# Design review: a nanobody against a Xanthobacter cupin

The surface covered by this binder consisted mostly of β-strands, with aromatic, aliphatic and charged side chains and a few adjoining loops. It belonged to an (S)-ureidoglycine aminohydrolase cupin domain-containing protein from Xanthobacter. All structures were modelled, so every effect on binding is a prediction, not a measurement.

Target sequence: MMPMRHRIREAAMTVRSIRFDPRPAVEAASSTTVHEWYQDRTGAFSAGFWASHPCEIAVTYEEDEFCVLIEGTVELTDASGHTETYEAGASFLIPSGFTGTWKSVTAVRKFYVVHLPKAPAAQTSTG

Starting nanobody (VHH): DVQLVESGGGLVQPGGSLRLSCAASGRDFSRNDYGWFRQAPGKAREFVVAISWSGGTVDAVSLEGRFTISRDNAKNTVYLQINSLRPEDTAVYYCASNGSSGGMVSHRLLGFDYWGQGTLVTVSS

The two are predicted to dock like this:
Amino acid sequence: MMPMRHRIREAAMTVRSIRFDPRPAVEAASSTTVHEWYQDRTGAFSAGFWASHPCEIAVTYEEDEFCVLIEGTVELTDASGHTETYEAGASFLIPSGFTGTWKSVTAVRKFYVVHLPKAPAAQTSTG
Amino acid sequence: DVQLVESGGGLVQPGGSLRLSCAASGRDFSRNDYGWFRQAPGKAREFVVAISWSGGTVDAVSLEGRFTISRDNAKNTVYLQINSLRPEDTAVYYCASNGSSGGMVSHRLLGFDYWGQGTLVTVSS
Repeated sequence: MMPMRHRIREAAMTVRSIRFDPRPAVEAASSTTVHEWYQDRTGAFSAGFWASHPCEIAVTYEEDEFCVLIEGTVELTDASGHTETYEAGASFLIPSGFTGTWKSVTAVRKFYVVHLPKAPAAQTSTG
Repeated sequence: DVQLVESGGGLVQPGGSLRLSCAASGRDFSRNDYGWFRQAPGKAREFVVAISWSGGTVDAVSLEGRFTISRDNAKNTVYLQINSLRPEDTAVYYCASNGSSGGMVSHRLLGFDYWGQGTLVTVSS
């Protein structure tokens, strides 16, 4: 069994803070690199690092994702065609329900936090 | 230790449609993310489309929405629906998986560790 990169290593007696590597290794041969330092038991909450070569992808989010760009330029276009440009040092959040386009204009490095919101069964609303 | 087997490839005419299947075995199917890639002769492998275990999707913009991914958790199967086939869609199509439960981030859908052997789609007159 291949381990997830940088999974939680201390699960026994002490709950401890988790340090992220400020400069994670990036695989030159891979189109993307992921280092996930934390994932809760359900998978609904995770935090880590992601990097990519330049790319343009259409995305549909069921999660909330908080991003901190470490390196590169991202163009994020929503369903109305509005584009926000984020550069290194920017923080932004992609909320659940977002439909649009992520473009890594350059190579990109980011830290992320992801949360999958629970939908209350009795209060679910369309849209 | 996820095993992926693609099927459904073949010879089709331009303008036609085709549905590819990817049977997954091994780990808990419903907690994995899946994607489709393709490789035309002499070209680099190219991302097509992916789906997370929570249902979010990622599509390559250059393919103009002609490729639709879906999953059937009851059958442990992932599908690729290809419409309006063109000669440039001729390629070996690969199913891929991260093999790890809990992945829901669209960007993690591009970090796949497990790959099928591929199925050939040929679009010709």

Numbering is sequential along each chain and follows no antibody scheme. At the start, the binder's CDR2 paired with the backbone of target Ala58 and Thr60, while CDR3 set His107 against target Trp50, Trp102 and Lys110. Each mutant was built from, and compared with, the incumbent, meaning the best design so far.

## 1. G102T

With G102T in CDR3, predicted binding stayed about level. Glycine had only grazed target Gln39, whereas threonine hydrogen-bonded to it, and the binder's framework Val61 gained a backbone hydrogen bond with target Glu56. These bonds brought no clear benefit, and the incumbent stayed.

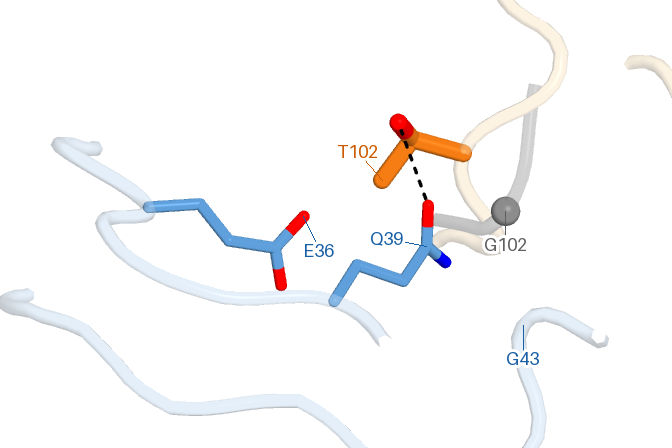
G102T near target Glu36, Gln39 and Gly43, with the old residue gray, the new one orange and the target's residues blue. The close-ups each come from a single predicted structure, whose polar contacts are dashed; a bond that most other predictions lack is treated as absent in the text.

## 2. R108H

R108H in CDR3 seemed to enhance modelled affinity. Arginine had rested on target Val34; histidine lay against target Trp50 and Trp102 and hydrogen-bonded to Tyr61. A compact ring probably suited these aromatics better than a long cationic chain.

Elsewhere, binder Val61 gained a backbone bond to target Glu56 and binder Asp113 a salt bridge to target Arg5, while binder Leu110 lost its backbone bond to target Thr32. This mutant became the incumbent.

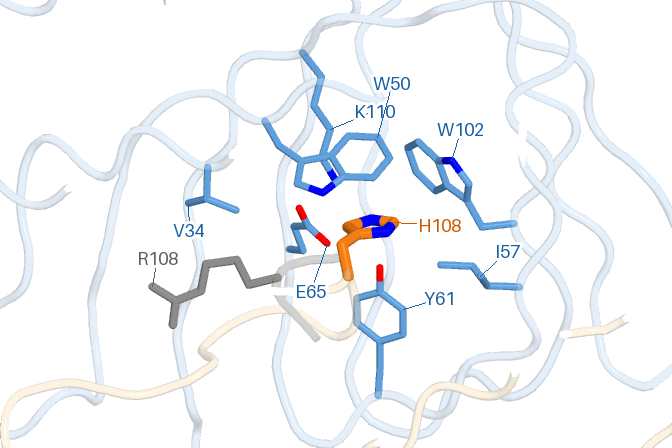
R108H among target Val34, Trp50, Tyr61 and Trp102.

## 3. G103V

G103V in CDR3 was examined next, and it diminished predicted binding. Glycine had brushed target Gln39, whereas valine met target Leu116 in a shifted pose. Binder Val105 and Ser106 gained packing on target Glu63 and Tyr61 respectively, but the salt bridge to target Arg5 disappeared. Accommodating a branched side chain may have cost this loop more than it gained. The substitution was not kept.

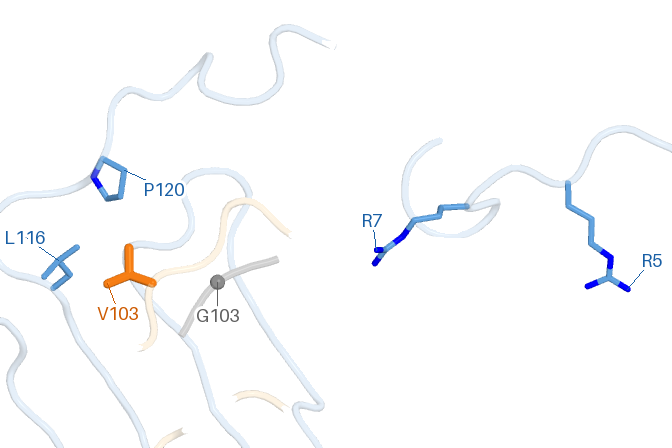
G103V with target Arg5, Arg7, Leu116 and Pro120.

## 4. N98E

CDR3 received N98E, and the computed outcome was a decline in binding. Asparagine had made marginal contact with target Arg5. Although glutamate can pair with arginine, the mutant could not be placed reliably on the target, leaving the cause unknown. The incumbent stood.

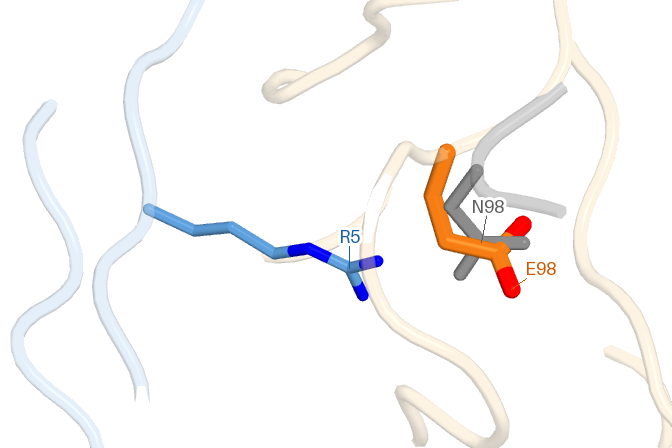
N98E laid onto the incumbent's pose, beside target Arg5.

## 5. G103V, M104K, V105S, S106P

The mutant combining G103V, M104K, V105S and S106P was, as modelled, a stronger binder. The pose shifted, and binder Val103 settled against target Gly43, Ala44, Phe45, Glu63 and Val114, its backbone hydrogen-bonding to Gly43 and Ser46. Binder Lys104 formed a salt bridge with target Glu36, where methionine had only skimmed Glu63. Binder Ser105 traded valine's packing on target Val114 for a hydrogen bond to Glu65. Binder Pro106 replaced a loosely engaged serine and lay on target Val59 and Tyr61.

The binder lost Arg31's hydrogen bond to target Thr42, His107's packing on target Tyr61 and Asp113's bridge to target Arg5. Since G103V alone had scored worse, its value apparently depended on its neighbours, perhaps through a reshaped loop. All four substitutions were carried forward, with none individually credited.

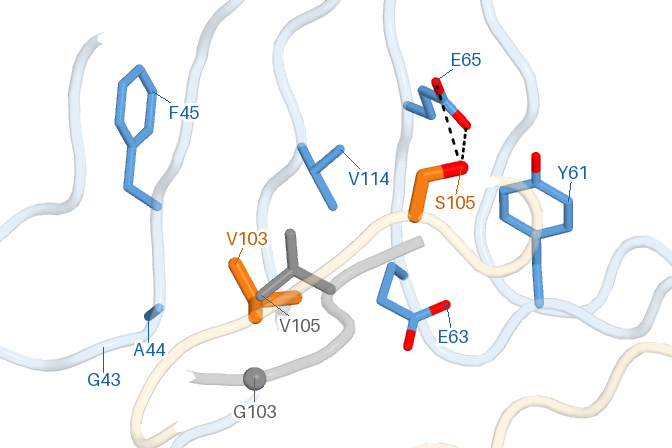
G103V and V105S near target Gly43, Phe45, Glu65 and Val114, with the old binder laid onto the new pose.

## 6. S101T

Given S101T in CDR3, expected binding held roughly steady. Serine had no persistent contact, and threonine scarcely reached target Gly43, suggesting a peripheral position. The incumbent was retained.

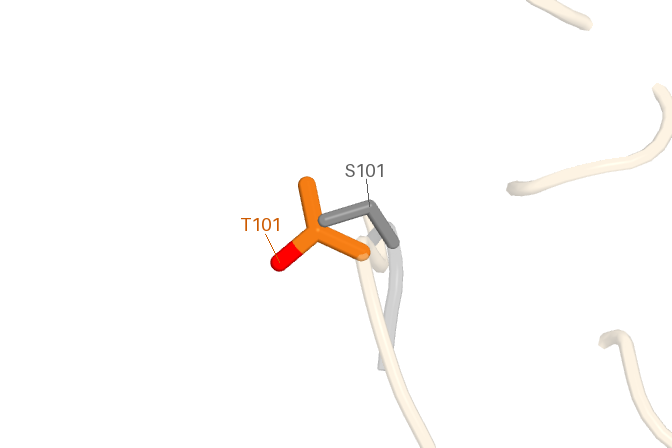
S101T, with no target residue close enough to be drawn.

## 7. S52H

S52H in CDR2 seemed to diminish predicted affinity sharply. Serine had hydrogen-bonded to target Glu63, which histidine hardly contacted. The larger ring probably could not reproduce the small hydroxyl's approach to the carboxylate. The mutant was set aside.

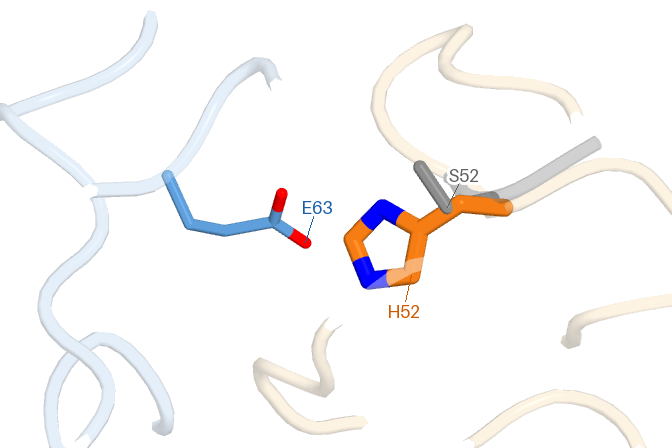
S52H beside target Glu63.

## 8. V103G, K104M, S105V, H108R

Here V103G, K104M, S105V and H108R were examined together, and computed binding was greatly diminished. They restored the starting sequence except for Pro106, and the pose moved. Binder Gly103 kept only a faint contact with target Gly43, positions 104 and 105 lost their polar partners, and binder His107 stopped packing against target Trp102. Binder Arg108 bridged to target Glu36 and still met Val34, but lacked histidine's contacts with Trp50 and Tyr112.

Proline alone evidently could not sustain the earlier gains. The incumbent remained.

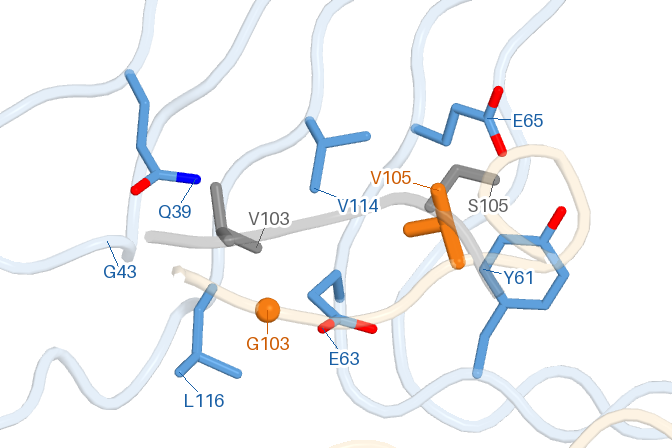
V103G and S105V near target Gly43, Tyr61, Glu65 and Val114.

## 9. S52F, G55L, T57M, P106G

The binder received S52F, G55L and T57M in CDR2 and P106G in CDR3; the predicted outcome was a steep decline. In the incumbent, Ser52 had hydrogen-bonded to target Glu63, Gly55 had skirted target Thr60 and Glu62, Thr57 had bonded to target Thr60 through backbone and side chain, and Pro106 had covered target Val59 and Tyr61.

No dependable pose emerged. Lost hydroxyls, added bulk and a looser CDR3 were all possible causes, and none of the substitutions was kept.

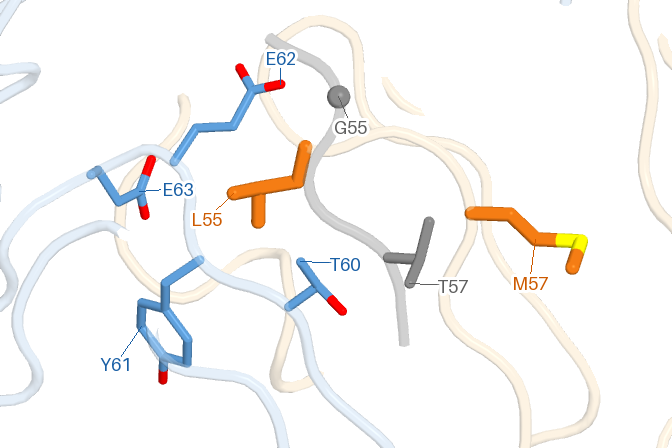
T57M and G55L near target Thr60, Tyr61, Glu62 and Glu63.

## 10. V103M

The V103M mutant, modelled with the target, was seemingly a weaker binder. Valine's close packing and backbone bonds gave way to glancing contacts with target Glu36, Gly43, Ala44, Ser46 and Val114. Methionine was probably too long to let the backbone seat, so valine stayed.

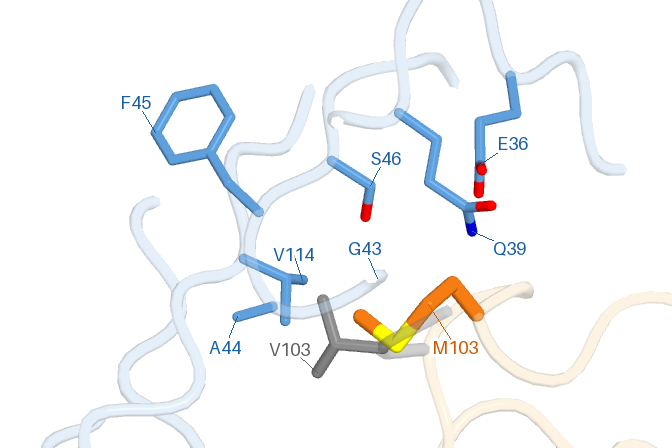
V103M among target Gly43, Ala44, Phe45, Ser46 and Val114.

## 11. G102D

With G102D, predicted binding dropped steeply. Glycine had lightly touched target Gln39 and Gly43, and aspartate lay against Gln39, which did not explain the loss. Threonine had been tolerated in the starting loop, so either the negative charge or a need for glycine in the remodelled loop may have mattered. Glycine was retained.

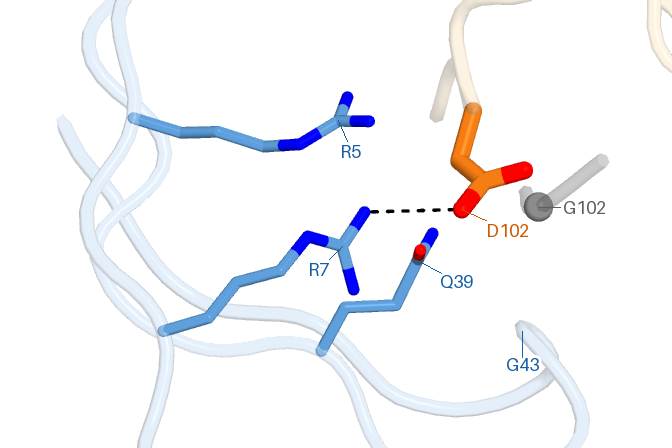
G102D with target Arg5, Arg7, Gln39 and Gly43.

## 12. L110I

L110I in CDR3 seemed to leave computed affinity intact. Both isomers rested on target Thr32, which apparently accepted either shape. Binder His108 gained packing and a hydrogen bond with target Lys110, without clear benefit, and the incumbent was unchanged.

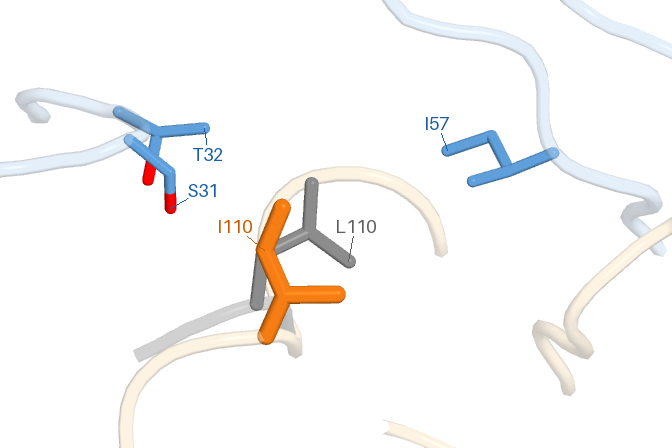
L110I near target Ser31, Thr32 and Ile57.

## 13. V103N

When V103N was examined, modelled binding was diminished. Asparagine kept the backbone hydrogen bond to target Ser46 but lost the one to Gly43, along with valine's packing. A polar amide probably matched target Phe45 and Val114 poorly. Valine again stayed.

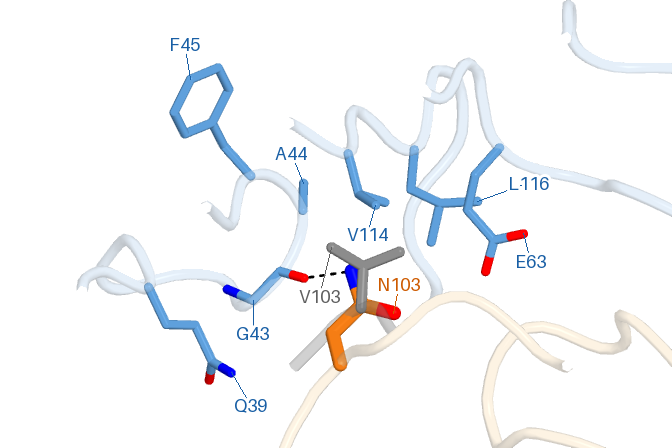
V103N among target Gly43, Ala44, Phe45, Glu63 and Val114.

## 14. H108K

The substitution H108K brought a large decline in predicted binding. Lysine preserved contact with target Val34 and Tyr112, bridged to Glu36 and hydrogen-bonded to Ser46, but left Trp50. Binder Gly102 gained a backbone bond to target Gln39, while binder Val103 lost its packing against target Phe45.

As with arginine, a flexible cation seemed a poor replacement for a ring against target Trp50, despite the new polar contacts. Histidine was kept.

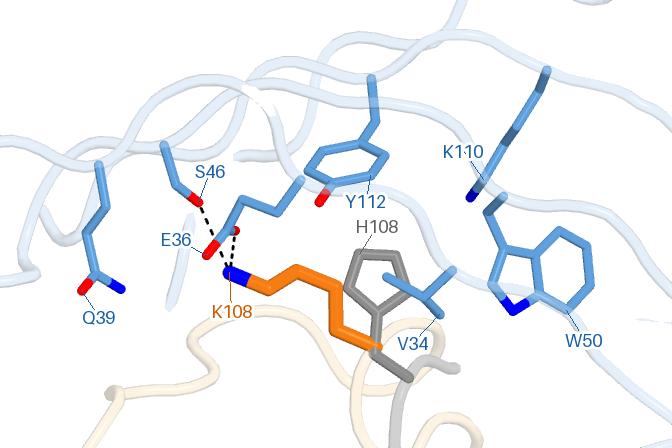
H108K among target Val34, Glu36, Ser46, Trp50 and Tyr112.

## 15. G55I, D59N, G102S, L110A

The mutant carrying G55I, D59N, G102S and L110A was modelled as a far weaker binder. Both glycines had made only light contact, binder Asp59 had paired with the backbone of target Ala58, and binder Leu110 had leaned on target Thr32. The new pose was too uncertain to assign the loss to any one substitution. The incumbent stood.

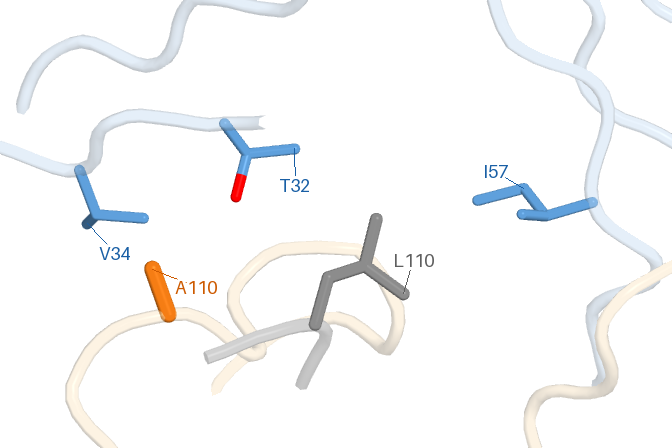
L110A laid onto the incumbent's pose, near target Thr32, Val34 and Ile57.

## 16. H107Q

Given H107Q in CDR3, predicted binding rose. Glutamine preserved histidine's packing against target Trp50, Ile57 and Trp102 and its hydrogen bond to Tyr61, and added one to Lys110. Binder Ser105 also bonded to that lysine. The flexible amide, both donor and acceptor, probably served these polar partners better than the ring had. This mutant became the incumbent.

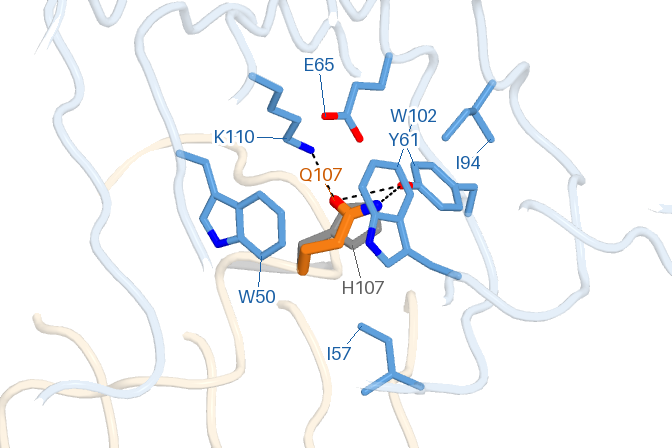
H107Q among target Trp50, Ile57, Tyr61, Trp102 and Lys110.

## 17. V58M, S101T

V58M in CDR2, together with S101T, seemed to enhance computed affinity. Methionine covered target Ile57 and Val59 as valine had, and threonine, like serine, stayed at the fringe near target Gln39. Binder Ser52 and Ser105 gained hydrogen bonds to target Glu63 and Tyr61 respectively, and binder Pro106 reached target Glu63. The binder lost Val61's backbone bond to target Glu56, Ser105's bond to target Lys110 and Leu110's packing on target Ile57.

S101T alone had been neutral, which pointed toward methionine, although that comparison preceded H107Q. Both substitutions were kept.

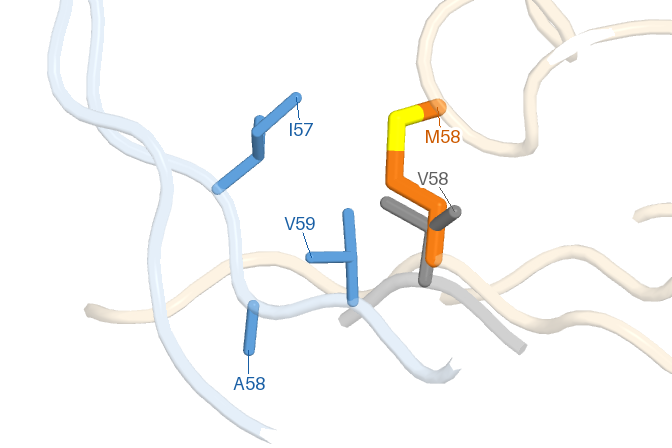
V58M beside target Ile57, Ala58 and Val59.

## What the target wants from a binder

Mutant 17 was the best design overall, with a confidently modelled interface and far better predicted binding than the start. It carried V58M, S101T, G103V, M104K, V105S, S106P, H107Q and R108H.

Final sequence: DVQLVESGGGLVQPGGSLRLSCAASGRDFSRNDYGWFRQAPGKAREFVVAISWSGGTMDAVSLEGRFTISRDNAKNTVYLQINSLRPEDTAVYYCASNGSTGVKSPQHLLGFDYWGQGTLVTVSS

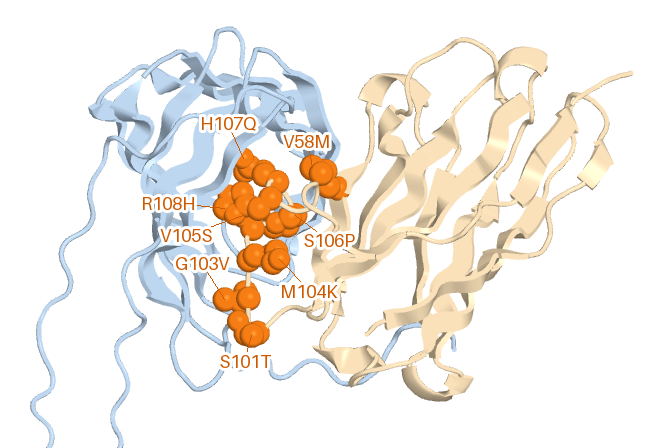
The final complex, with the target pale blue, the binder pale orange and side chains that differ from the start as orange spheres.

In CDR3, the predictions favored an amide at 107 and a histidine ring at 108, both beside target Trp50 and Lys110. They favored a short, branched hydrophobe at 103, against target Gly43 to Phe45 and Val114, but only in the loop that also carried Lys104, Ser105 and Pro106. There the serine hydroxyl met target Tyr61 and Glu65, and the proline covered target Val59 and Tyr61.

In CDR2, the favored design paired the backbone of binder residues 57 and 59 with target Thr60 and Ala58, laid a hydrophobic residue 58 over target Ile57 and Val59, and offered target Glu63 a small hydroxyl at 52. Binder positions 101 and 110 tolerated conservative substitutions.

The predictions argued against bulk at binder position 52, aspartate at 102, long or polar side chains at 103, long cations at 108 and, for no clear structural reason, glutamate at 98. An added hydrogen bond or salt bridge was not by itself enough to improve predicted binding.